A tryptophan on one helix of the target, flanked by an arginine and a glutamate, offers a binder a broad aromatic surface with a charge on either side. The target is a GIY-YIG domain-containing protein from Alphaproteobacteria, and the binder is a 94-residue miniprotein. All structures and binding outcomes described here are computed, and none has been measured.

Target sequence: MGIGVLRPPPAIASAWQTRPCVYILASRRHGTLYVGVTGDLVRRVWVHREHPSGFCAHYRVDRLVWYEPQTDMIAAIAFEKRLKRWRRAWKIALIEKQNPDWRDLYPELTTGTAGLQAIERPSRQ

Starting binder sequence: DAKLETKDFEVNGVPVPVMVLDKDGGNVDFKSLFEDVKKAAEKVLKKAKSAKEVREGMHKEARKILKKYGAKKLRMMIMIKNKGYQVSVNVKPN

The two are predicted to dock like this:
Amino acid sequence: MGIGVLRPPPAIASAWQTRPCVYILASRRHGTLYVGVTGDLVRRVWVHREHPSGFCAHYRVDRLVWYEPQTDMIAAIAFEKRLKRWRRAWKIALIEKQNPDWRDLYPELTTGTAGLQAIERPSRQ
Amino acid sequence: DAKLETKDFEVNGVPVPVMVLDKDGGNVDFKSLFEDVKKAAEKVLKKAKSAKEVREGMHKEARKILKKYGAKKLRMMIMIKNKGYQVSVNVKPN
């Protein structure tokens, strides 16, 4: 396994901004969850926050609480479909493994020298 | 009704993706707006010596651009993906 061991974070953060990602938005800690997939996480979350529509607008779901880069869009779509079917408790455990305080992760995507970093997958995958 | 426009500039090899959302769907001259953003990015990247200066300079310029076009419900995001750092500017009127 060793995803973090095999692939250190790149020195250039922008290289990770356009990778396909699966992500989870929340309305608040332990609130309503939305699972999505995108080829550009920053752009997609910006749209969710600035021009909400459908489910996310209705339930006020706009806080990025978890994401994971994928190798390509096919893998990302497959994982997103599986993640949507997970029990709510499993999604919460997934979020809390890396983000126990349910912090909004969006600000750190848009500034600094660090880009998206590999998120340790659940070991039972 | 709302209009979302995007443009991906490159300024001396530096990617500068831009998104503009006009929530009112008005008659904003997006071509001129994007030209102003490109010129602002060129000016900022020429003068700035740090990521902080790029972000602050671009934020100042982006607010001037939004005032010029006068639409109350414009939202704009400008990213500057330089070597060694990335900054973003997310602006709205007022």
């Amino acid at each position: 396994m060793g995803i973090g061991v095999l692939r250190p974070p790149p020195a250039i953060a922008s290289a990770w901004q356009t990778r396909p990602c699966v992500y989870i938005l929340a309305s608040r800690r332990h609130g309503t969850l939305y699972v999505g997939v995108t080829g550009d996480l920053v752009r997609r979350v910006w749209v969710h926050r600035e021009h909400p529509s459908g489910f996310c607008a209705h339930y006020r779901v706009d806080r990025l609480v978890w994401y994971e880069p994928q190798t390509d869009m096919i893998a990302a779509i497959a994982f997103e479909k599986r993640l949507k079917r997970w029990r709510r408790a499993w999604k919460i455990a997934l979020i809390e493994k890396q983000n126990p305080d349910w912090r909004d992760l969006y600000p750190e995507l848009t500034t600094g020298t660090a880009g998206l970093q590999a998120i340790e997958r659940p070991s039972r995958q | 009704d709302a209009k979302l426009e995007t443009k991906d500039f490159e300024v001396n090899g530096v990617p500068v993706p831009v998104m503009v959302l006009d929530k009112d769907g008005g008659n904003v001259d997006f071509k001129s707006l994007f030209e102003d953003v490109k010129k602002a990015a060129e000016k900022v990247l020429k003068k700035a010596k740090s990521a902080k200066e790029v972000r602050e300079g671009m934020h100042k310029e982006a607010r001037k651009i939004l005032k010029k076009y006068g639409a109350k419900k414009l939202r704009m995001m400008i990213m500057i993906k330089n070597k060694g750092y990335q900054v973003s500017v997310n602006v709205k009127p007022n």

The binder meets the target with a β-sheet. Its Met19, Leu21, Arg75 and Met77 lie against that tryptophan, target Trp46, while binder Asp8 and Arg75 form salt bridges with target Arg43 and Glu50, respectively. Strand 4 hydrogen-bonds to the target segment from Leu109 to Gly112. Each round makes one mutation in the current lead, initially the starting design.

In round 1, Met77Leu improves predicted binding and is kept. On strand 3, leucine covers target Val42 and Trp46 as methionine did, but the pose shifts: binder Leu4 reaches Trp46, and binder Lys81 pairs with target Asp40. The branched, less flexible side chain may seat the sheet better on this hydrophobic patch.

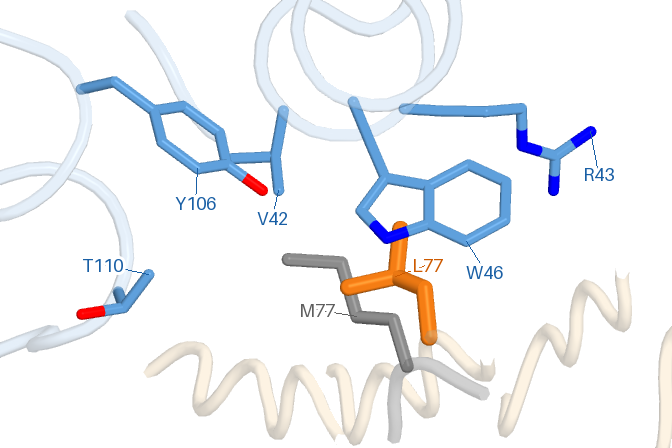
Met77Leu is shown with target Val42, Arg43, Trp46, Tyr106 and Thr110, with the old side chain in gray, the new one in orange and target residues in blue. These views use one predicted model apiece and draw its polar contacts as dashes; some don't hold up in repeat predictions, and the text doesn't count them.

Round 2 introduces Pro17Arg, which greatly improves predicted binding and joins the current lead. The strand 2 proline only grazed target Arg43, whereas arginine lies against target Trp16, hydrogen-bonds to its backbone and forms a salt bridge with Asp40. The pose shifts again, bringing binder Leu4 onto target Arg43 and Val47 and binder Asp8 onto Trp16. Binder Asp8 and Lys81 lose their salt bridges, and Leu77 leaves target Val42. The gain may reflect the new reach to Trp16, the removal of a proline from a strand, or both.

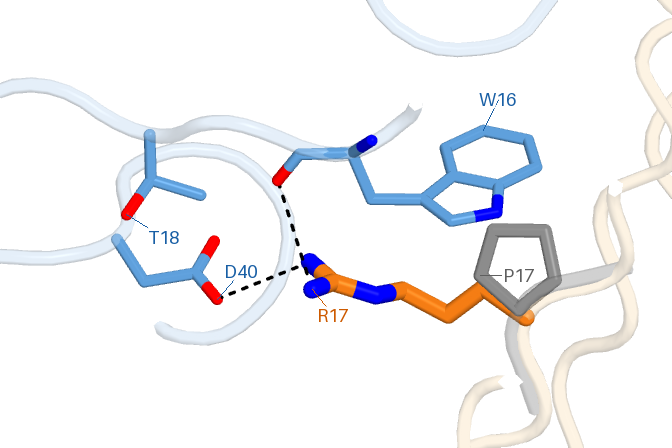
Pro17Arg is shown with target Trp16, Thr18 and Asp40, with the old binder laid onto the new pose.

Val16Ile, in round 3, leaves predicted binding unchanged and is not retained. Both side chains at this strand 2 position merely brush target Trp16, so the extra carbon appears to add little.

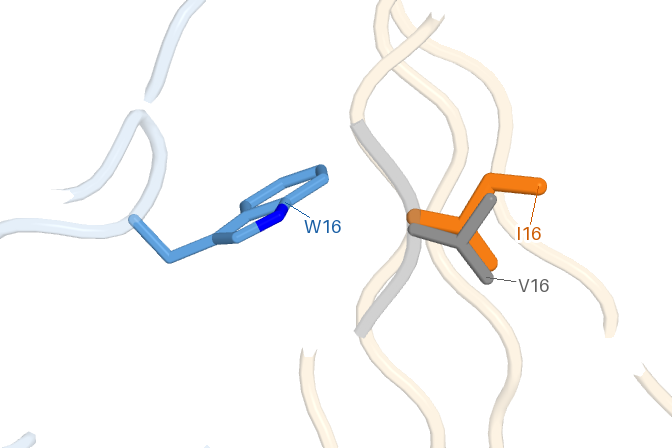
Val16Ile is shown beside target Trp16.

Predicted binding is unchanged by Lys38Glu in round 4, and lysine stays. Neither residue on helix 1 makes lasting contact with the target, which probably explains why reversing the charge is tolerated. Elsewhere, binder Gln86 gains contact with target Thr111 and binder Leu4 leaves target Val47.

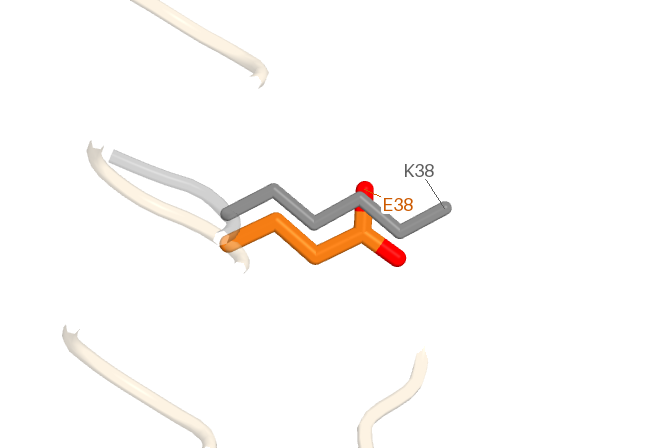
Lys38Glu is shown with no target residue close enough to be drawn.

In round 5, Leu21Arg reduces predicted binding and is dropped. The strand 2 leucine rests against target Trp46, Glu50 and His51. Arginine retains Trp46 and His51 but loses Glu50, forming no salt bridge despite its opposite charge. Binder Lys23 also loses its hydrogen bond to the Glu50 backbone, and binder Arg75 its close packing with that residue. A long, charged side chain seems to fit this spot poorly.

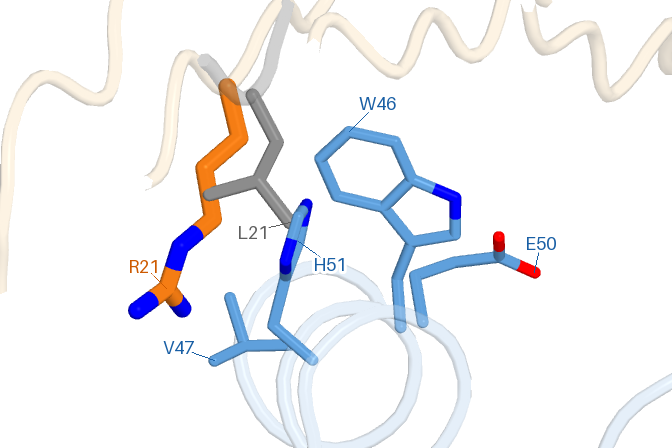
Leu21Arg is shown with target Trp46, Val47, Glu50 and His51.

Round 6 tests Asn90His, with no appreciable change in predicted binding, so the current lead stands. On strand 4, asparagine hydrogen-bonds to target Trp46 and Glu50, while histidine instead touches and hydrogen-bonds to target Tyr106. One polar attachment apparently substitutes for the other.

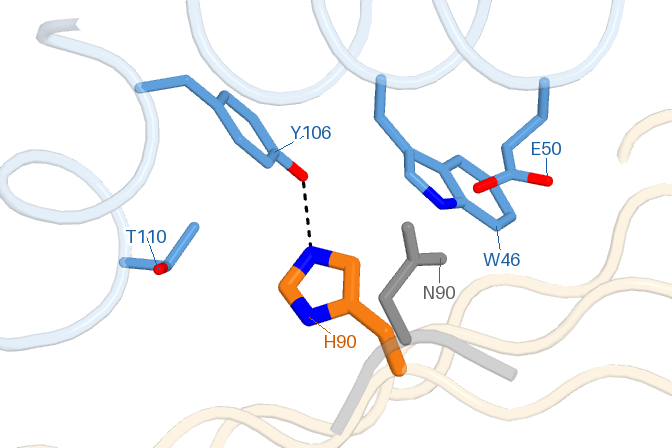
Asn90His is shown with target Trp46, Glu50, Tyr106 and Thr110.

With Met19Ala in round 7, predicted binding is greatly reduced, and the mutation is discarded. Alanine on strand 2 still touches target Arg43 and Trp46, but a methyl group offers far less surface than methionine. Binder Leu4 also loses its hold on target Arg43, Trp46 and Val47, suggesting that Met19 both fills space and supports the neighboring strand against the helix.

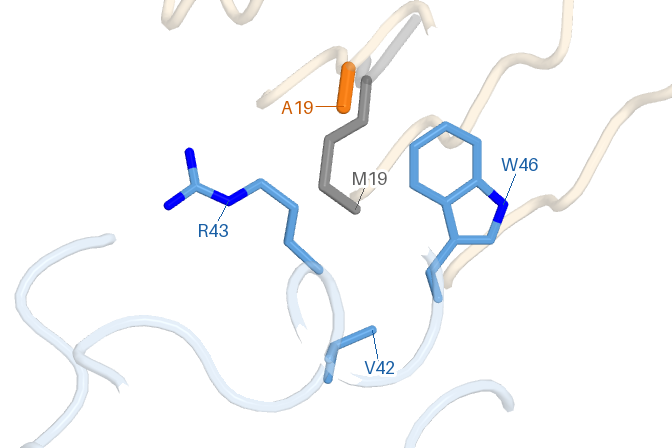
Met19Ala is shown with target Val42, Arg43 and Trp46.

Tyr85Leu leaves predicted binding unchanged in round 8 and is set aside. The strand 4 tyrosine skims target Gly112, Thr113 and Ala114, whereas leucine settles against Thr113. Binder Ser88 gains a hydrogen bond to the backbone of target Thr110, while binder Met79 loses contact with that residue, and these changes may cancel.

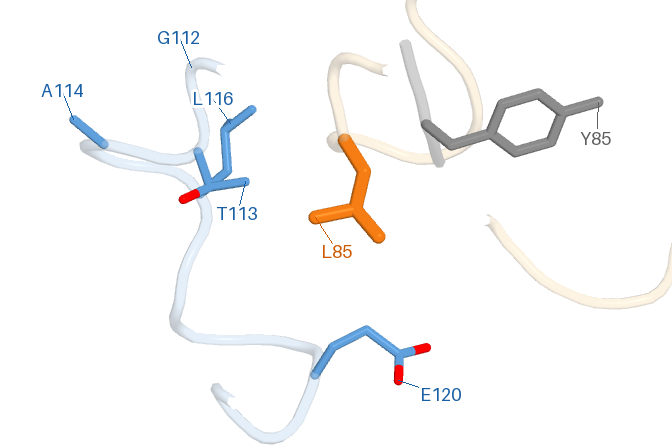
Tyr85Leu is shown with target Gly112, Thr113, Ala114, Leu116 and Glu120.

In round 9, Val87His improves predicted binding and is carried forward. Like valine, histidine at this strand 4 position makes only glancing contact with target Thr110, so its own contacts do not explain the gain. The adjacent binder Ser88 acquires a hydrogen bond to target Thr111, hinting at an indirect effect, while binder Leu4 leaves target Val47.

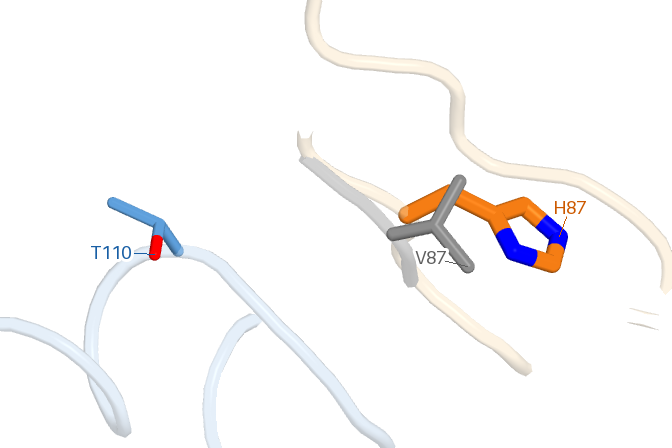
Val87His is shown beside target Thr110.

Round 10 brings Gln86Phe, which reduces predicted binding and is not adopted. Phenylalanine keeps the strand 4 backbone pairing with target Gly112 and spreads beyond Trp16, Thr110 and Leu116 to touch Leu109, Thr111, Gly112 and Gly115. It cannot reproduce the glutamine's hydrogen bonds to the backbone of Leu109 and Thr110, however, and binder Ser88 loses its bond to Thr111. Wider nonpolar contact seems a poor exchange for these polar links.

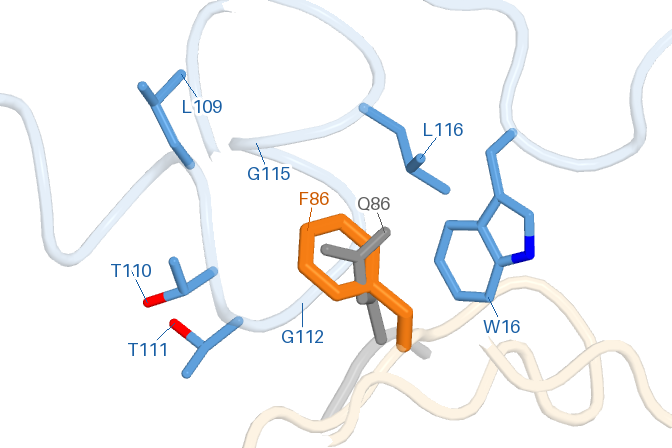
Gln86Phe is shown with target Trp16, Leu109, Thr110, Thr111, Gly112, Gly115 and Leu116.

Arg17Lys, in round 11, has essentially no effect on predicted binding, and arginine remains. Lysine still lies along target Trp16 but lacks the salt bridge with Asp40. That bridge therefore looks dispensable, and the earlier gain at this position more likely comes from covering Trp16 or from replacing proline.

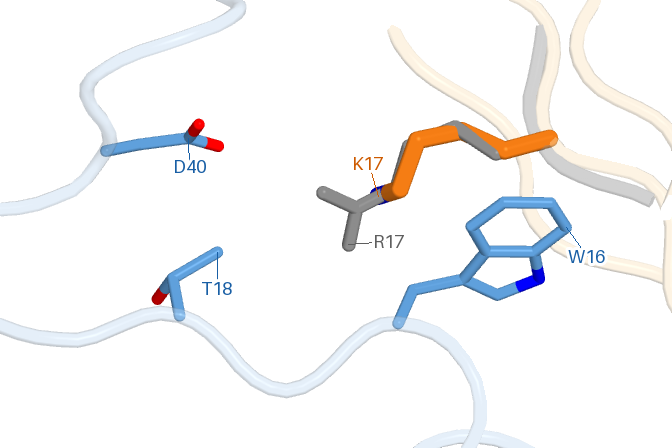
Arg17Lys is shown with target Trp16, Thr18 and Asp40.

Predicted binding is unchanged with Arg75Val in round 12, and the current lead is retained. Valine on strand 3 preserves contact with target Trp46 and Glu50 but gives up the Glu50 salt bridge. Binder Leu21 also loses contact with Glu50, while binder Tyr85 gains target Thr113. Packing at position 75 appears to matter more than charge.

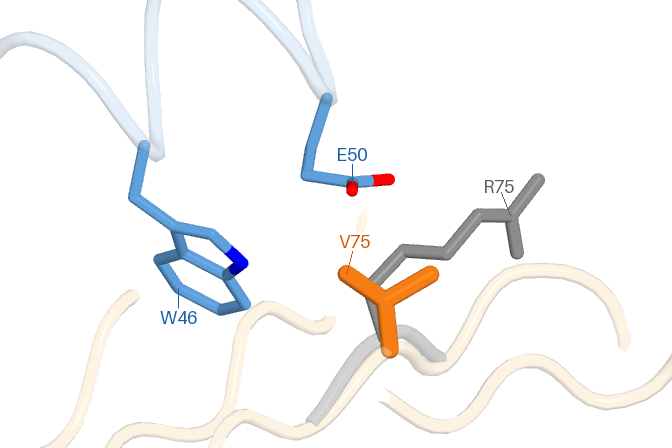
Arg75Val is shown with target Trp46 and Glu50.

In round 13, Leu21Val reduces predicted binding and is rejected. The shorter side chain keeps target Trp46 and His51 but no longer reaches Glu50, although binder Leu4 regains target Val47. Leu21 lost Glu50 without penalty in round 12, so that contact alone is an unlikely explanation. Together with the arginine result, this suggests a preference for leucine's size and nonpolar shape.

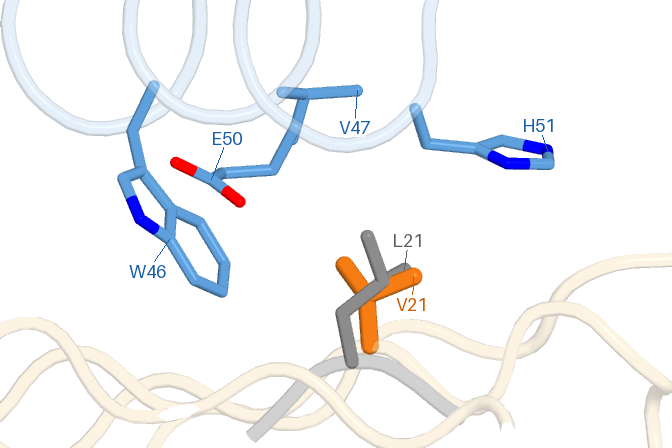
Leu21Val is shown with target Trp46, Val47, Glu50 and His51.

Met79Val reduces predicted binding in round 14, so methionine stays. From strand 3, methionine spans target Trp16, Val42 and Thr110, while valine reaches only Trp16. Binder Gln86 loses its own contact with Trp16 as well. The long, flexible side chain probably fills the space where these separate parts of the target meet.

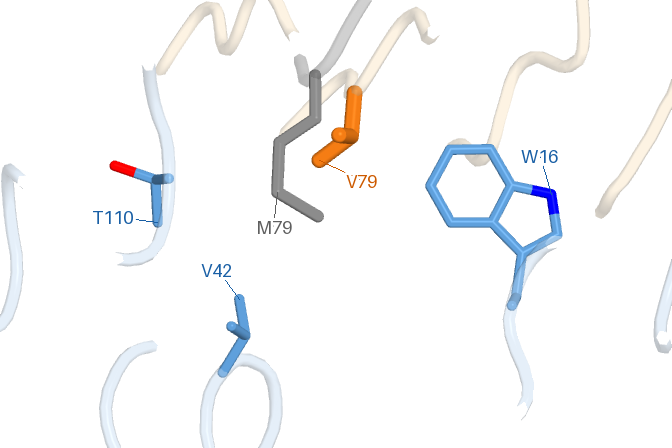
Met79Val is shown with target Trp16, Val42 and Thr110.

Round 15 tests Asn90Val, which reduces predicted binding and is not kept. Valine's side chain cannot hydrogen-bond and is left only weakly touching target Trp46 and Glu50. Since histidine found another partner and was tolerated, the position seems to need a polar group that can bond to the target.

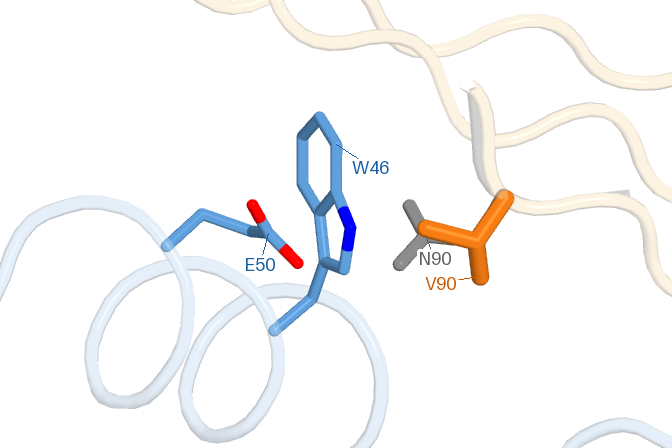
Asn90Val is shown with target Trp46 and Glu50.

In round 16, predicted binding is reduced by Lys81Glu, and the mutation is dropped. The strand 3 lysine hydrogen-bonds to the backbone of target Ala15 and lies against Trp16 and Leu116. Glutamate touches Ala15 and Trp16 but loses both the hydrogen bond and Leu116, plausibly because it is shorter and cannot donate to a backbone carbonyl.

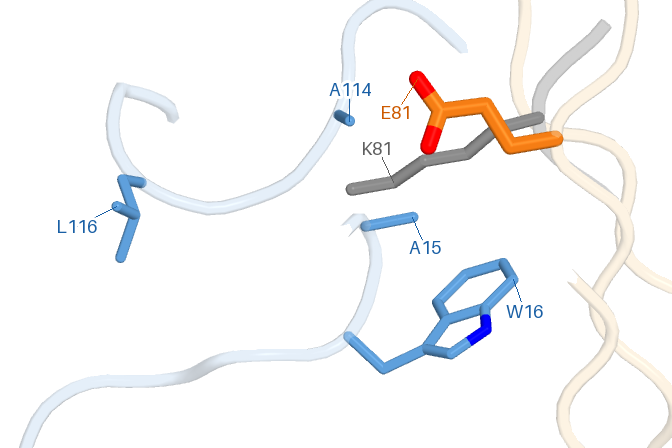
Lys81Glu is shown with target Ala15, Trp16, Ala114 and Leu116.

The best design overall is Met77Leu/Pro17Arg/Val87His. Its predicted binding is greatly improved over the start, and its interface is modelled with confidence.

Final binder sequence: DAKLETKDFEVNGVPVRVMVLDKDGGNVDFKSLFEDVKKAAEKVLKKAKSAKEVREGMHKEARKILKKYGAKKLRMLIMIKNKGYQHSVNVKPN

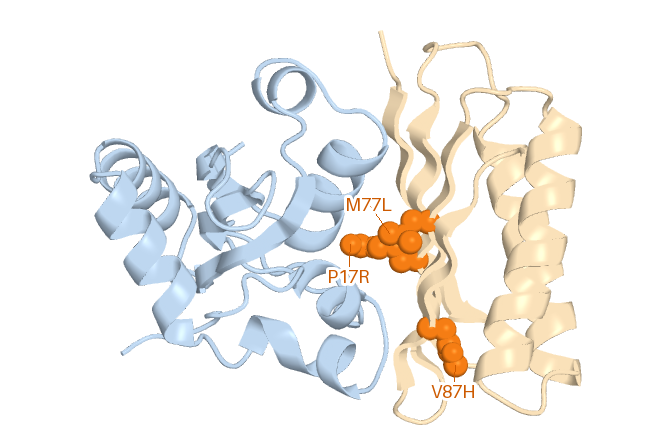
The final complex is shown with the target in pale blue, the binder in pale orange and the side chains that differ from the start as orange spheres.

The predictions favor a binder that covers both target tryptophans with well-fitted side chains. Around target Trp46, this means methionine at binder position 19 and leucine at 21 and 77, with Leu4 alongside. Around target Trp16, it means arginine or lysine at binder position 17, a long hydrophobic side chain at 79 that also reaches target Val42 and Thr110, and lysine at 81 to bond to the target Ala15 backbone.

Along strand 4, the predictions favor polar residues: Gln86 and Ser88 to engage the target from Leu109 to Gly112, histidine over valine at 87, and asparagine or histidine at 90. The salt bridges to target Asp40 and Glu50 each appear optional, and binder positions 16, 38 and 85 tolerate the changes tried. The choices to avoid are proline at 17, smaller side chains at 19, 21 or 79, arginine at 21, glutamate at 81, and nonpolar replacements for the hydrogen-bonding residues at 86 and 90.